# Mutations in a minibinder against ribosomal protein bL21

The binder covered a patch of β-strands and an adjoining loop on large ribosomal subunit protein bL21 from Campylobacter jejuni subsp. jejuni serotype O:23/36. The strands presented hydrophobic side chains alongside a few polar ones, and the loop ran through glycine, alanine, proline and phenylalanine.

Target sequence: MYAIIKHSGKQYKVSVGDELKLDHFEAESKASIEVSEVLAINDKELKVGAPFVAGAKVVLEVINHGKDKKVVIYKKRRRKDSKLKRGFRRQFTRVVVKDIKA

Starting binder, 71 residues: GGPPPGPLSEEERELIRKMIEVARELARQGEREYVEDYFEIVLDMADSEELRREYLRLRERLLEEVERARQ

In silico complex, binder last:
């Protein structure tokens, strides 16, 4: 059983028990987050929304927050000696999938 | 190294087929953002450059349909 959810303009294929890094949002550890923007669910049968599956929800629990390792993207690599991009770290909120309700 | 065609399960193939089917309907309705949302998922599942190029070509065709539907 899995679901595909949309959160902050990004899509995630998730199953119960999965941990994922979402774009950062304000929440305390152990907060319960309910996602209703569910693009697809595959339980006993595959349901794909147009664009969202009506009545479907995915329950997430916040684990913690953090920053990814720095990412050097193409716009700054042409100089190699540029020091402007050393701290480019995307913030995230780590969550675990607790339940998928179809 | 495992097989180069990618580890798409039958379940994943069915998901891709269904998502593309829905994306065609969304394109006919002029829903550009949702067509793009669906193809982000489809492209992420592509395990080969050949399959990825095929999905990119299909995406471009559907975005052309979006433009036609908006007229």
């Amino acid at each position: 059983m899995y679901a595909i959810i949309k959160h902050s303009g990004k899509q995630y294929k998730v199953s119960v028990g999965d941990e994922l890094k979402l774009d950062h949002f304000e929440a305390e550890s152990k907060a319960s987050i309910e996602v209703s923007e569910v693009l697809a669910i595959n339980d006993k049968e595959l349901k794909v929304g147009a664009p969202f599956v009506a009545g479907a929800k995915v329950v997430l629990e916040v684990i913690n927050h953090g920053k990814d390792k720095k990412v050097v993207i193409y716009k700054k690599r042409r100089r190699k000696d540029s020091k402007l991009k050393r701290g480019f770290r995307r913030q995230f909120t780590r969550v675990v999938v607790k339940d998928i309700k179809a | 190294g495992g097989p180069p065609p990618g580890p798409l399960s039958e379940e994943e193939r069915e998901l891709i087929r269904k998502m593309i089917e829905v994306a065609r309907e969304l394109a006919r309705q002029g829903e550009r953002e949702y067509v793009e949302d669906y193809f982000e998922i489809v492209l992420d599942m592509a395990d080969s450059e050949e399959l990825r190029r095929e999905y990119l070509r299909l995406r471009e065709r559907l975005l052309e349909e979006v433009e036609r539907a908006r007229q």

Helix 1 of the binder lay against target Ile4, Leu46, Val48 and Ala50. Helix 2 reached from target Ile4, Lys6 and Gln11 on the strands to Gly49, Pro51 and Phe52 in the loop.

All structures were predicted, and every verdict on binding was computed from them rather than measured. Each variant was made from and compared with the current lead, initially the starting binder.

## Met19Leu + Tyr34Ala

Met19Leu + Tyr34Ala was predicted to diminish binding. On helix 1, Leu19 rested against target Val48, which methionine had only grazed. On helix 2, Ala34 kept target Pro51 but lost Phe52. Removing the aromatic ring may have outweighed the gain, though the effects were not separated.

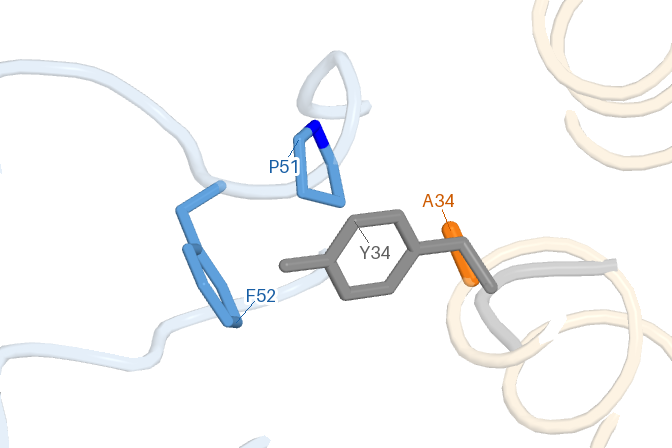
Tyr34Ala is shown with the old side chain in gray, the new one in orange, and target Pro51 and Phe52 in blue. In every panel, a dashed line is a polar contact in that particular model; some don't hold up in repeat predictions, and the text doesn't count them.

## Pro4Ser + Tyr34Asp

Pro4Ser + Tyr34Asp ranked lower. Binder position 4, in a loop, had no lasting target contact with either residue. Asp34, like alanine, reached target Pro51 but not Phe52, suggesting that reduced coverage of the target loop was costly in this background.

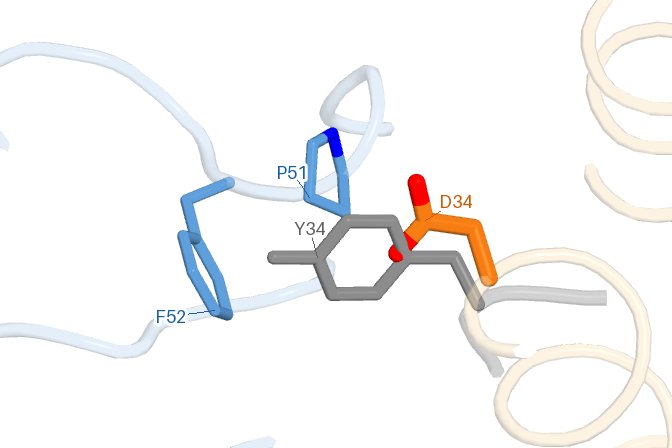
Tyr34Asp is shown beside target Pro51 and Phe52.

## Tyr38Phe + Ile41Leu

Predicted affinity decreased with Tyr38Phe + Ile41Leu, both on helix 2. Tyr38 had leaned on target Val48 and Pro51 and hydrogen-bonded to the backbone of Gly49 and Pro51. Phenylalanine, lacking the hydroxyl, met target Leu39 instead. Leu41 kept target Ile4 but lost Gln11, against which binder Asp37 now settled. The missing backbone bonds were a plausible cause, but were not tested alone.

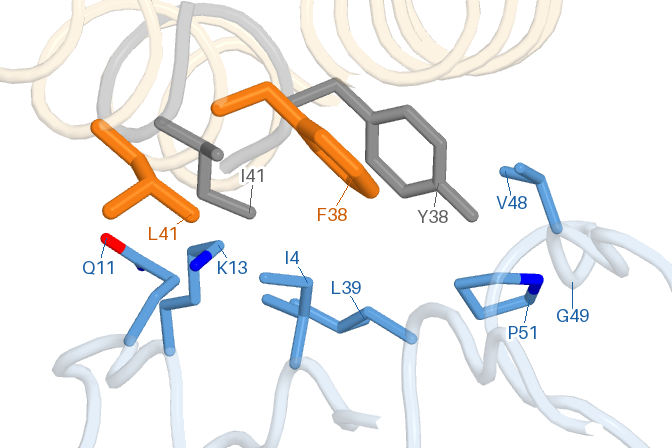
Tyr38Phe + Ile41Leu is shown among target Ile4, Gln11, Leu39, Val48, Gly49 and Pro51.

## Glu11Ala + Lys18Ser

By the model, Glu11Ala + Lys18Ser was far less likely to bind. On helix 1, Glu11 had brushed target Asn42, and Lys18 had lain across target Leu46 and Val48. The variant could not be placed reliably, so its contacts were unknown. Serine lacks lysine's long hydrocarbon stem and may have left that hydrophobic pair uncovered.

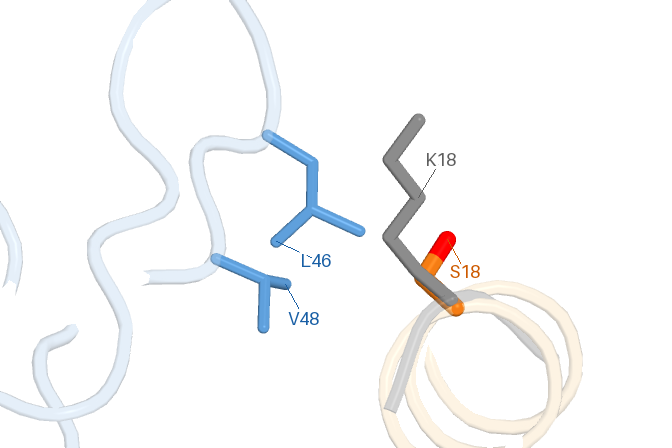
Lys18Ser is shown near target Leu46 and Val48, with the variant laid onto the current lead's pose.

## Val22Asp + Ile41Leu

Val22Asp + Ile41Leu ranked far lower. Val22 on helix 1 had contacted target Val48 and Ala50, while Ile41 had contacted target Ile4 and Gln11. No dependable arrangement emerged for the variant. A carboxylate would probably suit the nonpolar site at position 22 poorly, although Leu41 may have contributed.

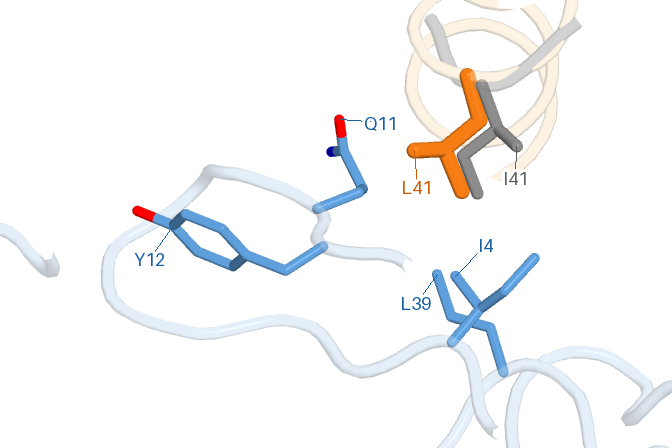
Ile41Leu is shown near target Ile4, Gln11, Tyr12 and Leu39, with the variant superimposed on the current lead's pose.

## Glu33Arg + Asp37Pro

The helix 2 pair Glu33Arg + Asp37Pro was predicted to be harmful. Both acids had formed salt bridges with target Lys6, and Asp37 had also hydrogen-bonded to target Gln11. The variant's placement was uncertain. Arginine could have repelled the lysine, and proline could have distorted the helix as well as removing a charge.

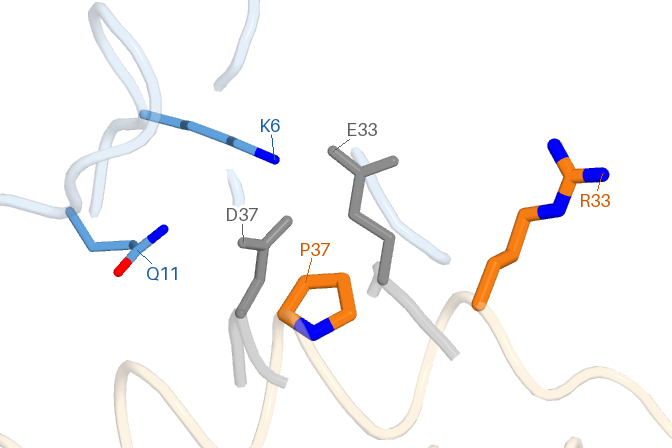
Glu33Arg + Asp37Pro is shown with target Lys6 and Gln11.

## Tyr38His + Arg61Glu

Tyr38His + Arg61Glu was predicted to boost binding and became the current lead. His38 retained contact with target Pro51 and a hydrogen bond to the Gly49 backbone, giving up Val48 and the bond to Pro51. Position 61 on helix 3 made no sustained target contact before or after. A compact polar ring may have suited the loop better, but the contacts alone did not explain the gain or assign it to one mutation.

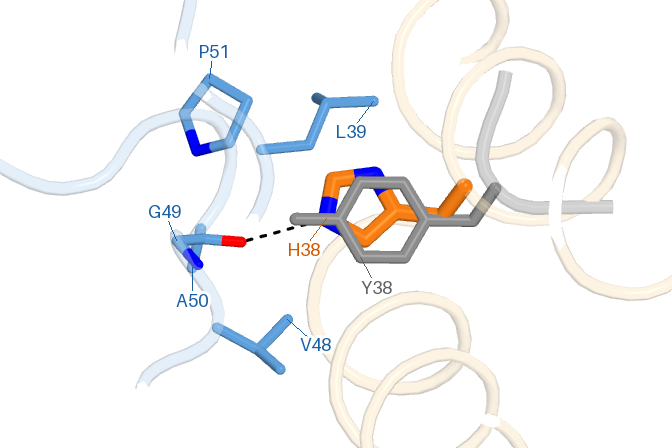
Tyr38His is shown among target Leu39, Val48, Gly49, Ala50 and Pro51.

## Tyr34Asp + Glu40Arg

With Tyr34Asp + Glu40Arg, predicted affinity decreased sharply. Tyr34 had covered target Pro51 and Phe52, and Glu40 on helix 2 had rested on target Gln11. Neither replacement held a stable contact. The binder shifted, and its Leu15 lost target Tyr2. Weakening two points along one helix may have unseated it.

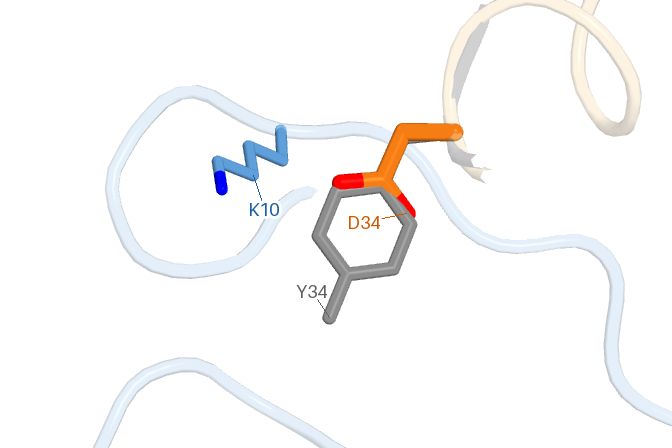
Tyr34Asp is shown with target Lys10, with the old binder laid onto the new pose.

## His38Gln

His38Gln on its own ranked far lower. Glutamine only skimmed target Gly49, losing histidine's backbone hydrogen bond and its contact with Pro51. Binder Leu15 also lost target Ile4, Tyr34 lost target Phe52, and Asp37 lost its hydrogen bond to target Gln11. A flexible amide apparently could not replace a ring that held its polar group in position.

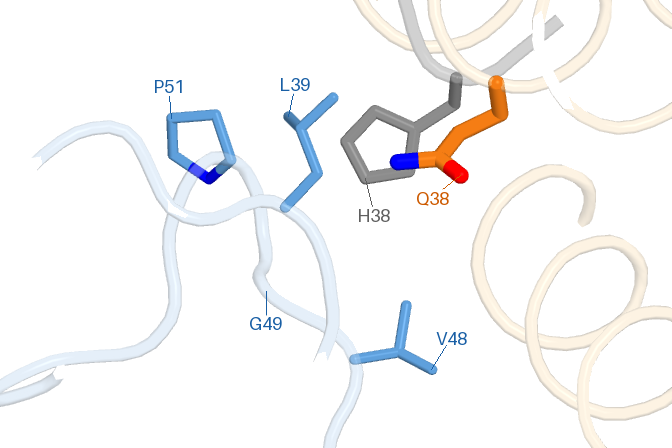
His38Gln is shown with target Leu39, Val48, Gly49 and Pro51.

## Glu11Asp + Glu40Asp

Glu11Asp + Glu40Asp was predicted to be harmless, ranking about level, and was not kept. In the current lead, Glu11 hydrogen-bonded to target Asn42, whereas the shorter Asp11 merely brushed target Tyr2 and Asn42. Asp40 preserved the contact with target Gln11. The bond to Asn42 therefore seemed dispensable.

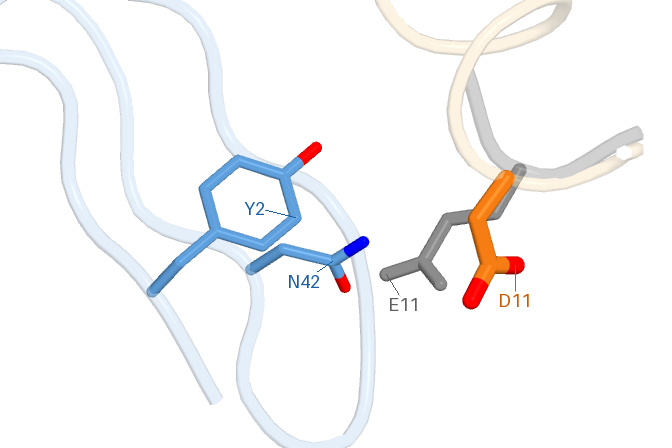
Glu11Asp is shown beside target Tyr2 and Asn42.

## Leu26Phe

Leu26Phe, on helix 1, was predicted to diminish binding greatly. Leucine had touched target Ala50. The ring added target Pro51, and binder His38 gained a hydrogen bond to that proline's backbone. However, Tyr34 lost target Phe52, and target Gln11 lost both its hydrogen bond with Asp37 and its packing with Ile41. Extra bulk at the loop may have disturbed the seating of helix 2.

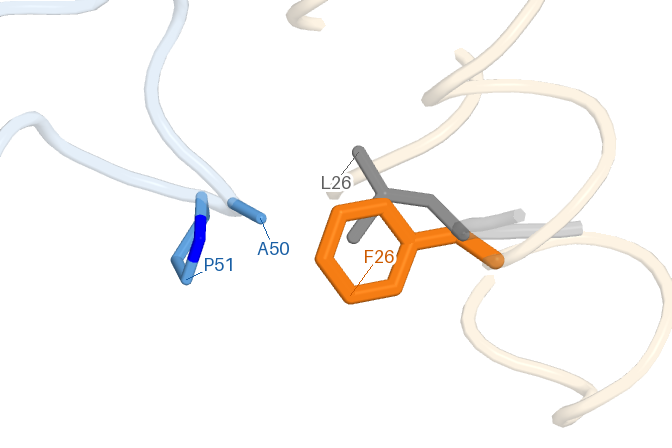
Leu26Phe is shown next to target Ala50 and Pro51.

## Glu31Arg + Ile41Val

Glu31Arg + Ile41Val ranked higher, and both mutations were carried forward. In a binder loop, Arg31 lightly touched target Ala50 and Pro51, where glutamate had made no consistent contact. Val41 kept target Ile4 and Gln11 with a smaller side chain that, unlike leucine, was still β-branched. Either modest change could have been responsible.

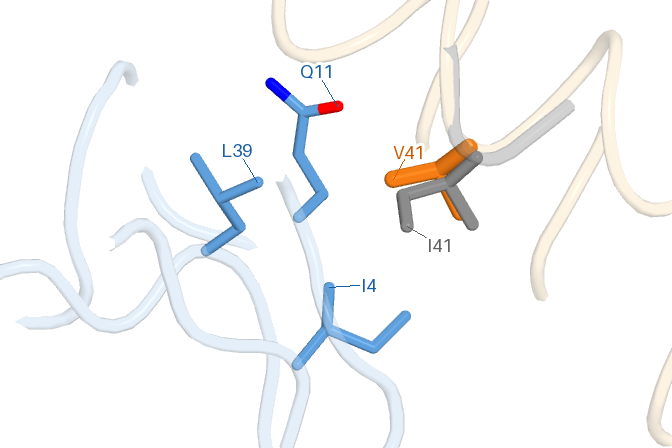
Ile41Val is shown with target Ile4, Gln11 and Leu39.

## Leu15Val + Tyr34Ile

The model rated Leu15Val + Tyr34Ile far less likely to bind. Leu15 on helix 1 had spanned target Tyr2, Ile4 and Leu46, but valine reached only Leu46. Ile34 kept target Pro51 without Phe52, and binder His38 lost its packing against Pro51. Thinner hydrophobic contact on both strands and loop probably explained the drop.

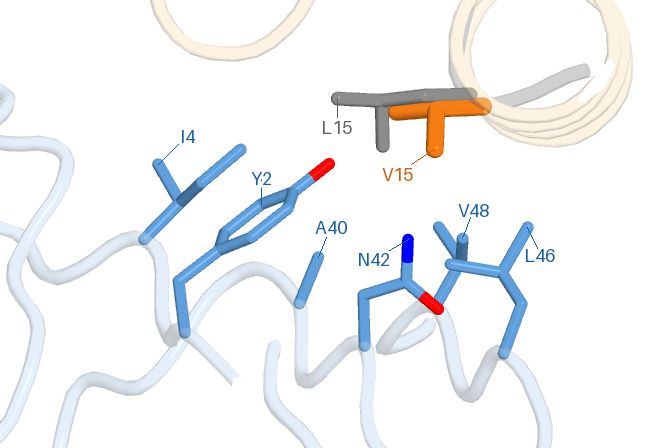
Leu15Val is shown among target Tyr2, Ile4, Ala40, Asn42, Leu46 and Val48.

## Val22Ala

Predicted affinity increased with Val22Ala, which joined the current lead. Alanine stayed against target Ala50 and gave up Val48, while binder His38 gained contact with target Leu39. The smaller nonpolar side chain may have let neighboring residues settle more closely onto the target.

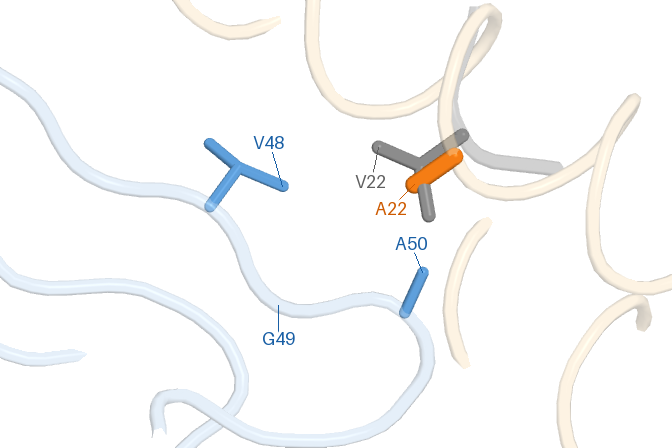
Val22Ala is shown beside target Val48, Gly49 and Ala50.

## Tyr34Asp + Leu43Val

Tyr34Asp + Leu43Val left predicted affinity about unchanged and was not adopted. Asp34 held target Pro51 and lost Phe52, while position 43 on helix 2 had no persistent target contact either way. Binder Arg31 now pressed against Pro51. That residue, absent from the earlier Tyr34Asp variants, may have compensated for the missing ring.

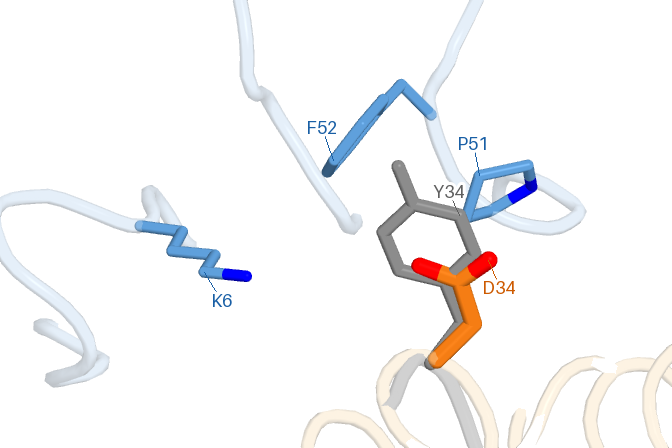
Tyr34Asp is shown with target Lys6, Pro51 and Phe52.

## Glu14Trp + Asp37Glu

Glu14Trp + Asp37Glu was predicted to be harmful. On helix 1, Trp14 contacted target Leu46 as glutamate had, gaining no new partner for its size. Glu37 kept the packing and salt bridge with target Lys6 but lost the hydrogen bond to Gln11. The longer acid may have fitted less well between those two residues.

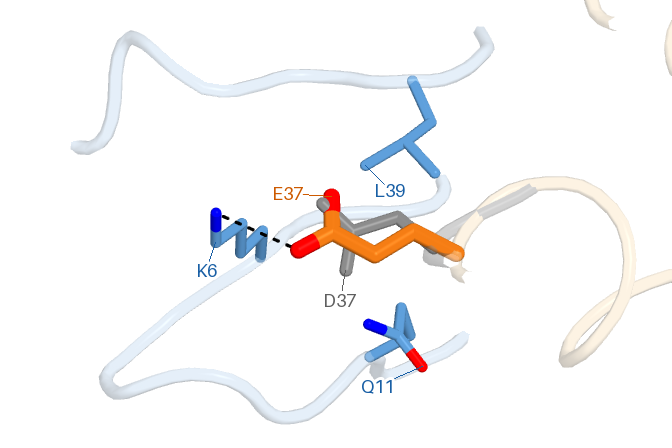
Asp37Glu is shown near target Lys6, Gln11 and Leu39.

## The resulting design and what bL21 favored

The best design carried Val22Ala + Glu31Arg + Tyr38His + Ile41Val + Arg61Glu. It ranked far higher than the starting binder, and its interface was predicted with confidence.

Final sequence: GGPPPGPLSEEERELIRKMIEAARELARQGRREYVEDHFEVVLDMADSEELRREYLRLREELLEEVERARQ

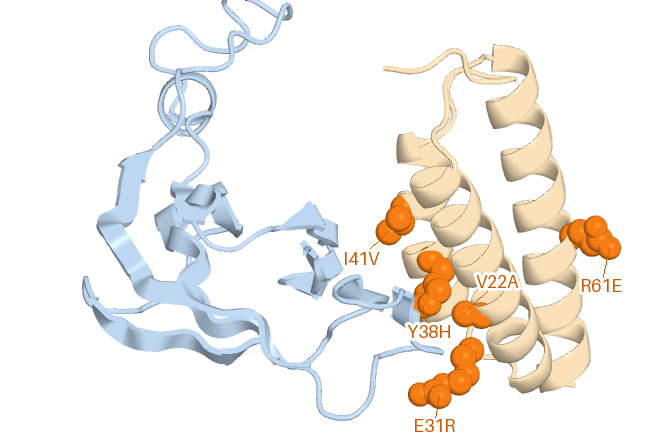
The final complex is shown with the target in pale blue, the binder in pale orange, and side chains that differ from the start as orange spheres.

On the target strands, the predictions favored hydrocarbon with enough reach: binder Leu15 across target Tyr2, Ile4 and Leu46, and Lys18 over target Leu46 and Val48. They also favored β-branched Val41 against target Ile4 and Gln11. Binder Glu33 and Asp37 paired with target Lys6, with Asp37 also bonding to Gln11, and either acid was tolerated at position 40.

At the target loop, the predictions favored a small nonpolar residue at binder position 22, leucine over phenylalanine at 26, and a hydrogen-bonding ring at 38, where histidine met the target Gly49 backbone. Binder Tyr34 covered target Pro51 and Phe52, though it was replaceable in one later background.

The clearest changes to avoid, each tested alone, were glutamine at binder position 38 and phenylalanine at 26. Paired mutations argued less directly against shortening 15 or 18, placing a charge at 22, putting proline at 37, or reversing the charge at 33 or 40.